The target is an IPT/TIG domain-containing protein from a marine sediment metagenome. Its binding site is a face of β-strands bearing hydrophobic side chains, bordered by loops.

Target sequence: MAYTEITVQSPTIAGVIPTNAAATLSDGNRFINTGREFVMITNNGTVNPVVVTIPTPQTINNLTIQDPTVSVAKDGIIKIIGPFPPSIYNNPVGGTDENEVYVEYDQATDVLISVFRV

The starting design is a 69-residue minibinder with two helices: SEEEVERLARLVFAVIAQNNKNVKSVEKIEEAEREFVEAMKKVMSDEELKIFAEAFQKELEKYKEELSQ

Predicted starting complex, target first:
Amino acid sequence: MAYTEITVQSPTIAGVIPTNAAATLSDGNRFINTGREFVMITNNGTVNPVVVTIPTPQTINNLTIQDPTVSVAKDGIIKIIGPFPPSIYNNPVGGTDENEVYVEYDQATDVLISVFRV
Amino acid sequence: SEEEVERLARLVFAVIAQNNKNVKSVEKIEEAEREFVEAMKKVMSDEELKIFAEAFQKELEKYKEELSQ
Repeated sequence: MAYTEITVQSPTIAGVIPTNAAATLSDGNRFINTGREFVMITNNGTVNPVVVTIPTPQTINNLTIQDPTVSVAKDGIIKIIGPFPPSIYNNPVGGTDENEVYVEYDQATDVLISVFRV
Repeated sequence: SEEEVERLARLVFAVIAQNNKNVKSVEKIEEAEREFVEAMKKVMSDEELKIFAEAFQKELEKYKEELSQ
């Protein structure tokens, strides 16, 4: 298993403790996606931006959809990515990590990820 | 519900503040809030966004007081 799972945090759960996870390079991170989730990426590194890629494994009429990327600047910059329409972003039903979305990085030193459901 | 939006605002503030503990920059927290609100416009009404912003501002004011002490 090459993607580390991130627990989705929901405002409907009283007393939820804020959770940040380290971004991983063993392929990336993953989270369960219903279409109402948002990813927060924080780059606490001091040297380089991080380029975050969100794979789009689904096709439309056998045409691929370009994977979106977001560059997150160094020195504590925070970017928010989302929402993720399941028909575009979810891993296919019946396959590996179905109903989840992958998050990939070109580097992960001092990079944090959090996932929220609205 | 209004309560759920307020809880979301407090959760998001706590995560942002935790992520920026070494920087301790109100400006970076405000920038992060703007990014979050812009993304939330896709799923939240103007009324909900106002409730979010008010609750977030309350947390930010507490944070500013803690920094000054």

The binder's first helix lies across target Pro11, Pro18 and Phe116 and reaches Asn20, while the second covers target Phe38, Ile78 and Ile80. All structures and outcomes here come from computational prediction of the interface, and none has been confirmed by experiment. Each mutant is compared with the template, the best design up to that point, and edited positions always belong to the binder.

## Glutamate at 18

The first mutant has glutamate in place of Gln18, which hydrogen-bonds to target Asn20. The edit is predicted to be tolerated, and the template stays. Glutamate only grazes Asn20, suggesting that this hydrogen bond contributes little.

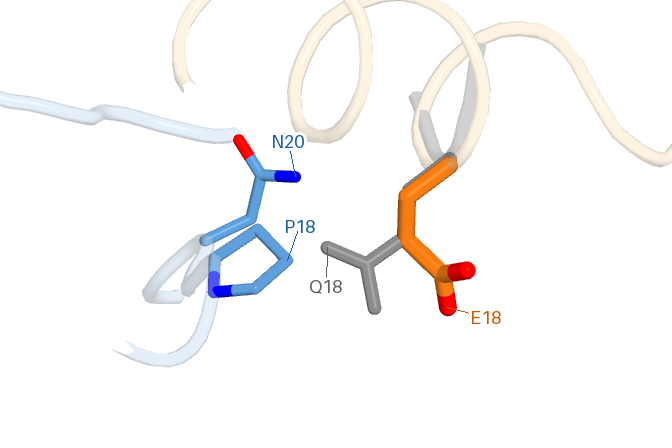
Glutamate (orange) in place of Gln18 (gray), with target Pro18 and Asn20 (blue). These views use one predicted model apiece and draw its polar contacts as dashes; the text counts only contacts that most of the models share.

## Leucine at 42

Leucine stands in place of Lys42, which rests against target Pro83. Predicted affinity is about the same, so lysine remains. Leucine keeps the proline contact, which apparently needs no positive charge.

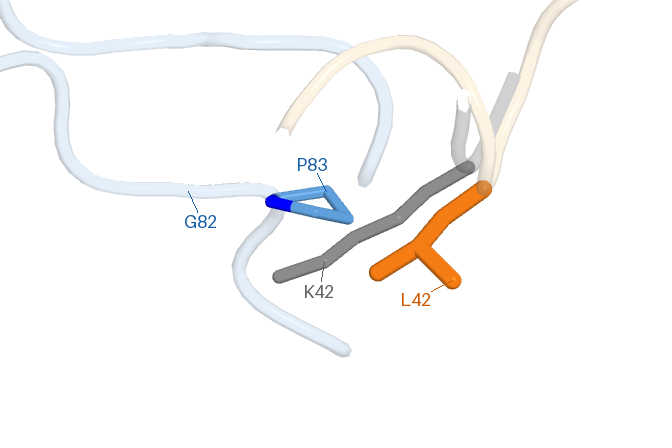
Leucine in place of Lys42, beside target Gly82 and Pro83.

## Histidine at 19

This mutant has histidine in place of Asn19, which hydrogen-bonds to target Asn20 and Thr42 and touches Leu112. It scores level with the template and is not adopted. Histidine preserves these contacts, reaches target Met40 and hydrogen-bonds to Ser114, so extra contacts need not bring a gain.

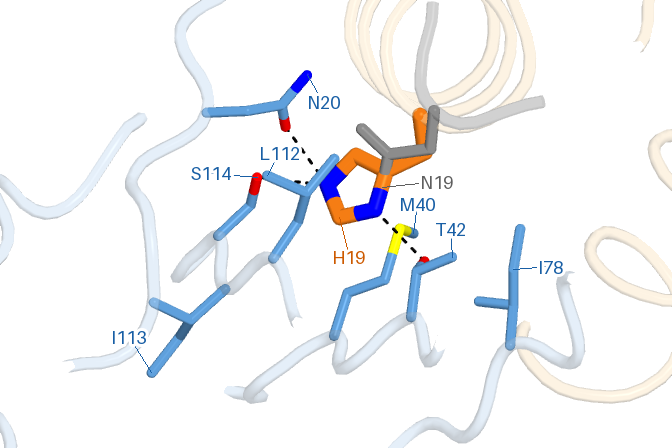
Histidine in place of Asn19, among target Asn20, Met40, Thr42 and Ser114.

## Positions 28, 31 and 35

Serine in place of Lys28, asparagine in place of Glu31 and alanine in place of Glu35 come together. The old residues respectively hydrogen-bond to the target's Asp75 backbone, brush Ile77 and form a salt bridge with Lys79. The combination is predicted to be tolerated, but is not kept. Both polar bonds vanish, suggesting that they offer little net benefit.

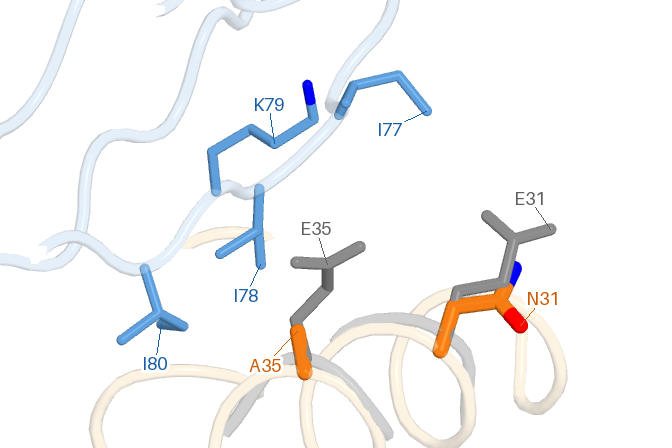
Alanine in place of Glu35 and asparagine in place of Glu31, along target Ile77 to Ile80.

## Glutamine at 35

Glutamine in place of Glu35 alters the salt-bridge partner of target Lys79. The edit is predicted to improve binding and enters the template. Glutamine hydrogen-bonds to the backbone of target Ile78 and Ile80 and lies against Lys79. An amide both donates and accepts hydrogen bonds, which probably suits this exposed strand backbone.

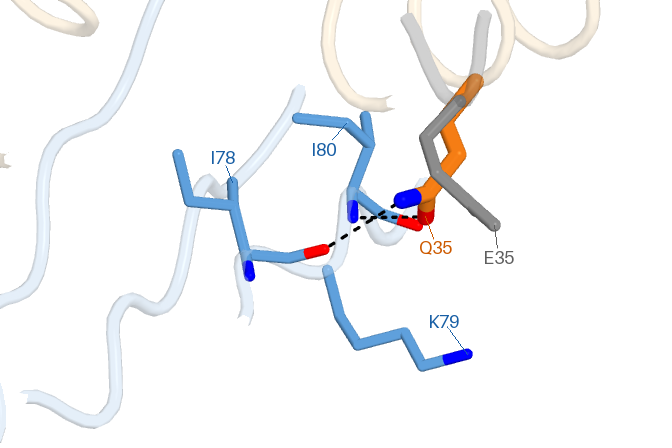
Glutamine in place of Glu35, with target Ile78, Lys79 and Ile80.

## Glutamate at 18, alongside Gln35

Glutamate in place of Gln18, still bonded to target Asn20, recurs in the new template. Predicted affinity is essentially unchanged, and glutamine stays. The hydrogen bond is again lost and again appears dispensable.

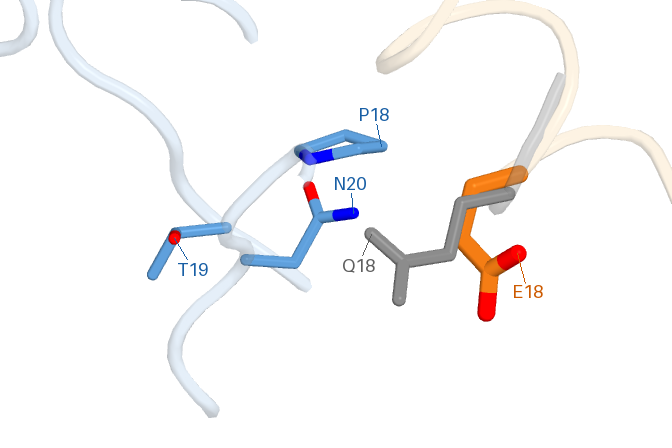
Glutamate in place of Gln18, near target Pro18, Thr19 and Asn20.

## Threonine at 5

Threonine appears in place of Val5, which has no persistent target contact. The mutant scores about level with the template and is set aside. Threonine also stays clear of the target, which likely explains the indifference.

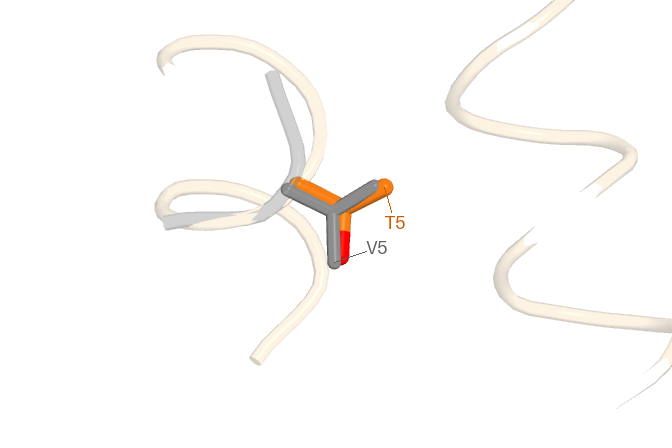
Threonine in place of Val5, with no target residue near enough to show.

## Isoleucine at 8

Isoleucine sits in place of Leu8, which contacts target Pro11 and Val118. The edit is predicted to be tolerated, leaving the template unchanged. Isoleucine meets the same partners, so either hydrophobic shape seems to serve.

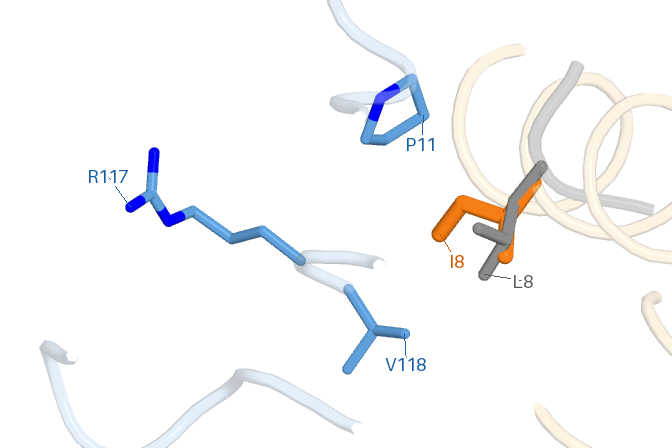
Isoleucine in place of Leu8, with target Pro11, Arg117 and Val118.

## Positions 12, 39 and 42

This mutant carries isoleucine in place of Val12, arginine in place of Ala39 and glutamate in place of Lys42, which touch target Phe116, Phe38 and Pro83, respectively. Predicted affinity is higher, and all three edits are carried forward. Those partners persist, Arg39 also reaches target Ile80, and binder Phe36 trades target Phe38 for Met40. Larger side chains may cover the hydrophobic face more fully, but no single edit can be credited.

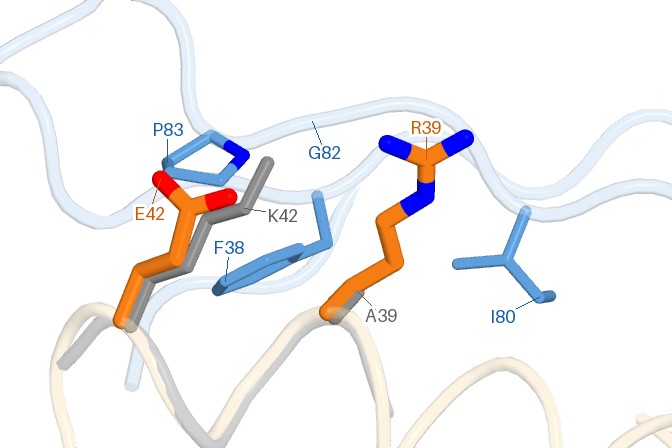
Arginine in place of Ala39 and glutamate in place of Lys42, with target Phe38, Ile80 and Pro83.

## Positions 36, 39 and 42

Glutamate in place of Phe36 accompanies alanine in place of Arg39 and aspartate in place of Glu42. Phe36 lies on target Met40, Ile80 and Phe116, while the other two cover Phe38, Ile80 and Pro83. The set is predicted to be severely damaging and is discarded. No reliable binding pose emerges. Burying a carboxylate where the aromatic ring sat is a plausible cause, although that edit is not isolated.

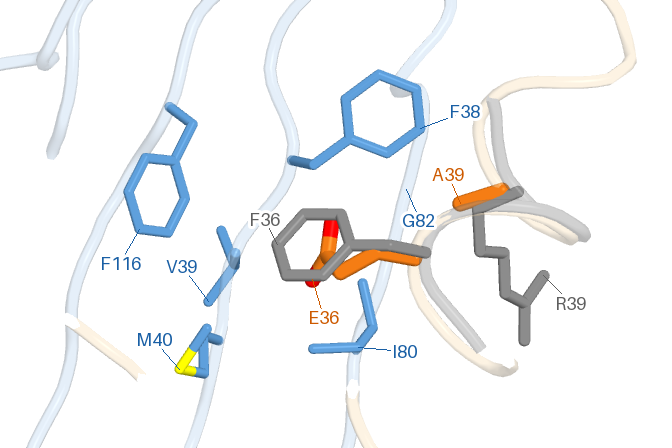
Glutamate in place of Phe36 and alanine in place of Arg39, overlaid on the template's pose with target Phe38, Met40, Ile80 and Phe116.

## Aspartate at 23

Aspartate stands in place of Val23, which lightly touches target Asp75. The mutant scores below the template and is dropped. Aspartate finds no stable partner, and the binder shifts, losing contacts that include Ile12 with target Phe116. Repulsion from the target's Asp75 may be responsible.

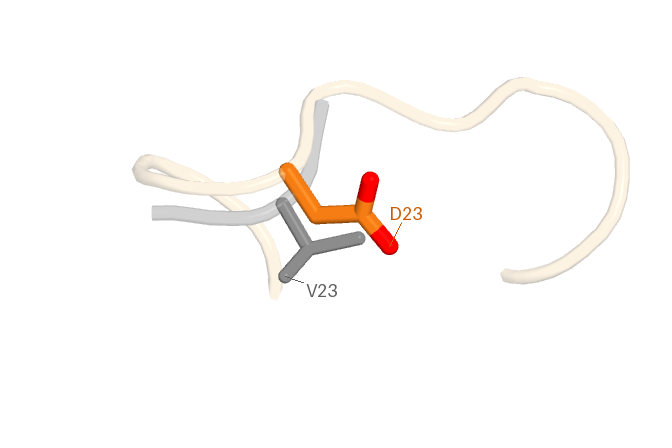
Aspartate in place of Val23, with the template overlaid on the mutant's pose and no target residue close enough to draw.

## Glycine at 39

Here glycine is in place of Arg39, which leans on target Phe38 and Ile80. The edit is predicted to impair binding, so arginine stays. Glycine scarcely reaches the target. Both lost packing and glycine's poor helix propensity could contribute.

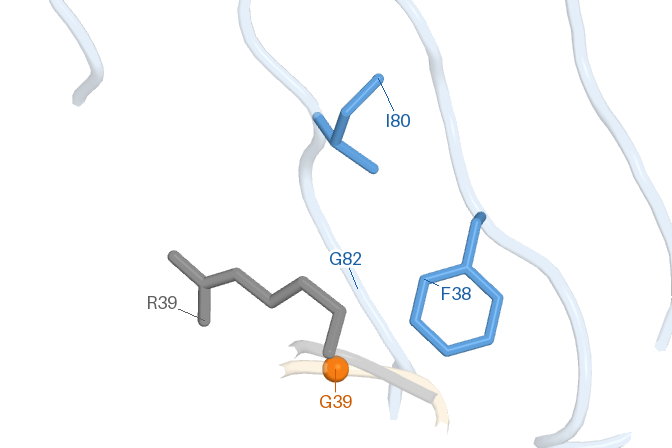
Glycine in place of Arg39, near target Phe38, Ile80 and Gly82.

## Alanine at 19

Alanine appears in place of Asn19, the hydrogen-bond partner of target Asn20 and Thr42. The edit is predicted to be advantageous and is retained. Alanine nestles against Thr42, its backbone bonds to target Asn44, and binder Gln18 gains a hydrogen bond to the Asn20 backbone. A small residue may let the helix settle more closely than asparagine or histidine allows.

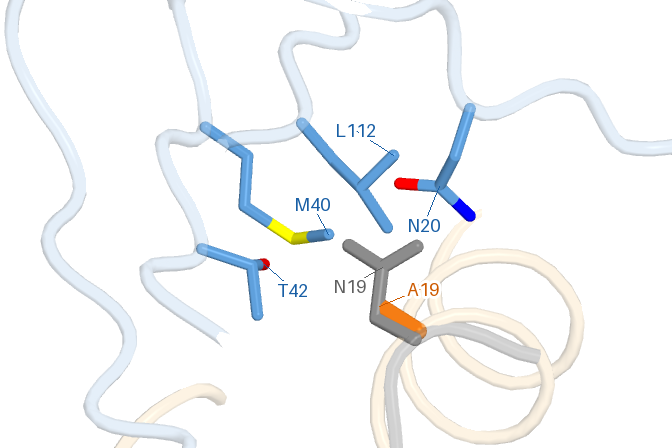
Alanine in place of Asn19, among target Asn20, Met40, Thr42 and Leu112.

## Serine at 15

Serine sits in place of Val15, which contacts target Pro18 and Phe116 and bonds through its backbone to Asn20. Predicted affinity hardly moves, and valine is kept. Serine loses Pro18 but preserves the other interactions, which appear sufficient.

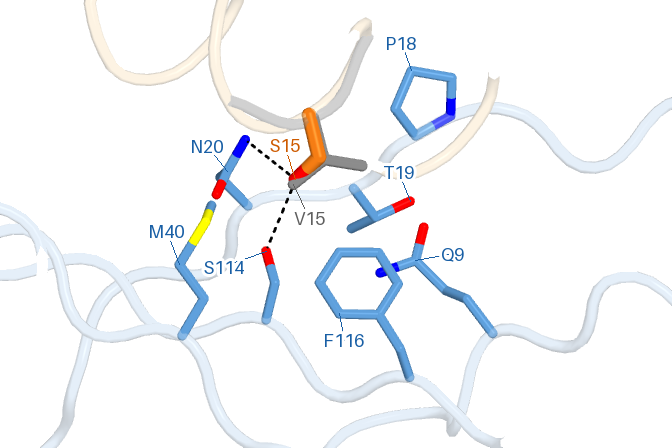
Serine in place of Val15, with target Pro18, Asn20 and Phe116.

## Positions 12, 28 and 35

This mutant combines alanine in place of Ile12, phenylalanine in place of Lys28 and isoleucine in place of Gln35. On the target, the first touches Phe116, the second Asp75 and Gly76, and the third Ile78 to Ile80. It scores far below the template and is rejected. The binder cannot be placed with confidence. Isoleucine cannot reproduce glutamine's hydrogen bonds to the strand, but the other edits may matter as much.

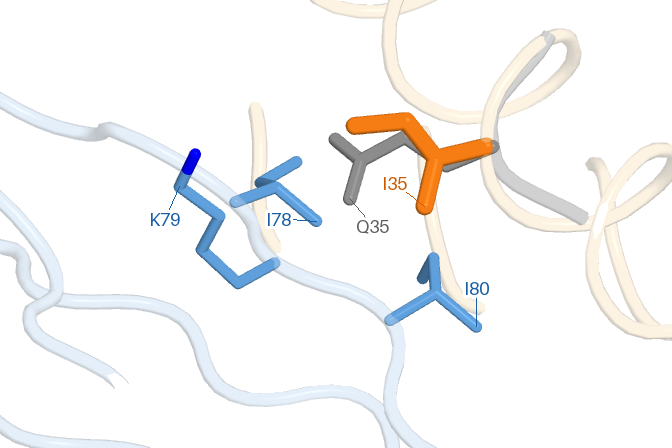
Isoleucine in place of Gln35, overlaid on the template's pose with target Ile78, Lys79 and Ile80.

## Asparagine at 23

Asparagine stands in place of Val23, which has no lasting target contact in this template. Predicted affinity is higher, and the mutant becomes the template. Asparagine hydrogen-bonds to the target's Asp75 backbone, while binder Lys28 gives up its own bond there. A neutral donor can probably approach this acidic loop where aspartate cannot.

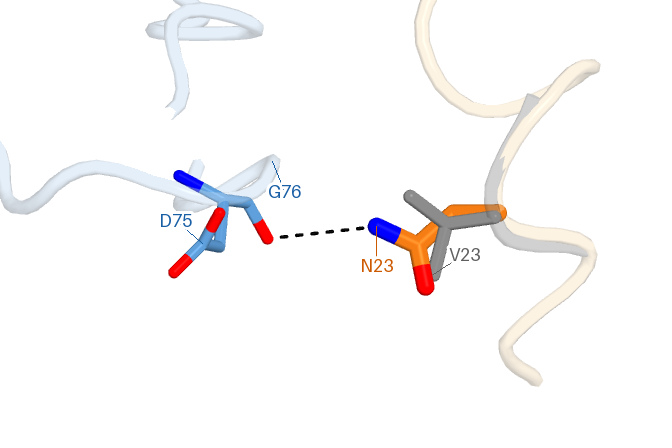
Asparagine in place of Val23, beside target Asp75 and Gly76.

## Glutamate at 35

Glutamate returns in place of Gln35, which bonds to the backbone of target Ile78 and Ile80. The edit is predicted to impair binding greatly, and glutamine stays. Glutamate restores the salt bridge with target Lys79 and keeps the Ile80 bond, but loses the bond to Ile78. A carboxylate lacks a donor, and charge pairing apparently cannot compensate.

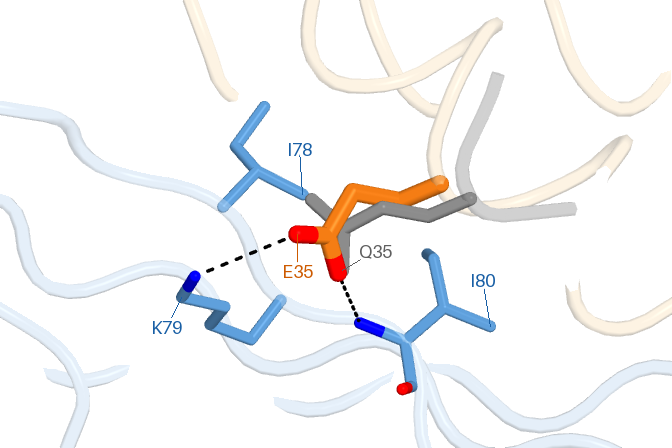
Glutamate in place of Gln35, with target Ile78, Lys79 and Ile80.

## What the predictions favor

The best design is the mutant that introduces Asn23, which also carries Ile12, Ala19, Gln35, Arg39 and Glu42. It scores far above the starting design, and its interface is predicted with confidence.

Final sequence: SEEEVERLARLIFAVIAQANKNNKSVEKIEEAERQFVERMKEVMSDEELKIFAEAFQKELEKYKEELSQ

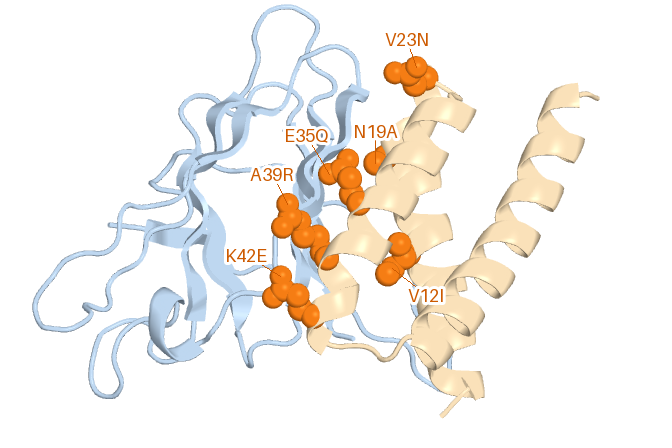
The final complex, with the target pale blue, the binder pale orange and side chains that differ from the start as orange spheres.

The predictions favor nonpolar cover over target Phe38, Met40, Ile80 and Phe116, supplied by binder residues including Ile12, Phe36 and, presumably through its long aliphatic stem, Arg39. Support for positions 12 and 36 comes only from their contacts and from combined edits.

Around this core, single edits favor neutral amides that hydrogen-bond to the target's backbone: glutamine at 35 for the Ile78 to Ile80 strand, and asparagine at 23 for the Asp75 loop. They also favor a small residue, alanine, at 19 against target Thr42. Binder positions 5, 8, 15, 18 and 42 accept the single edits tried. The predictions argue against acidic side chains at 23 and 35, glycine at 39 and, less certainly, a charge at 36.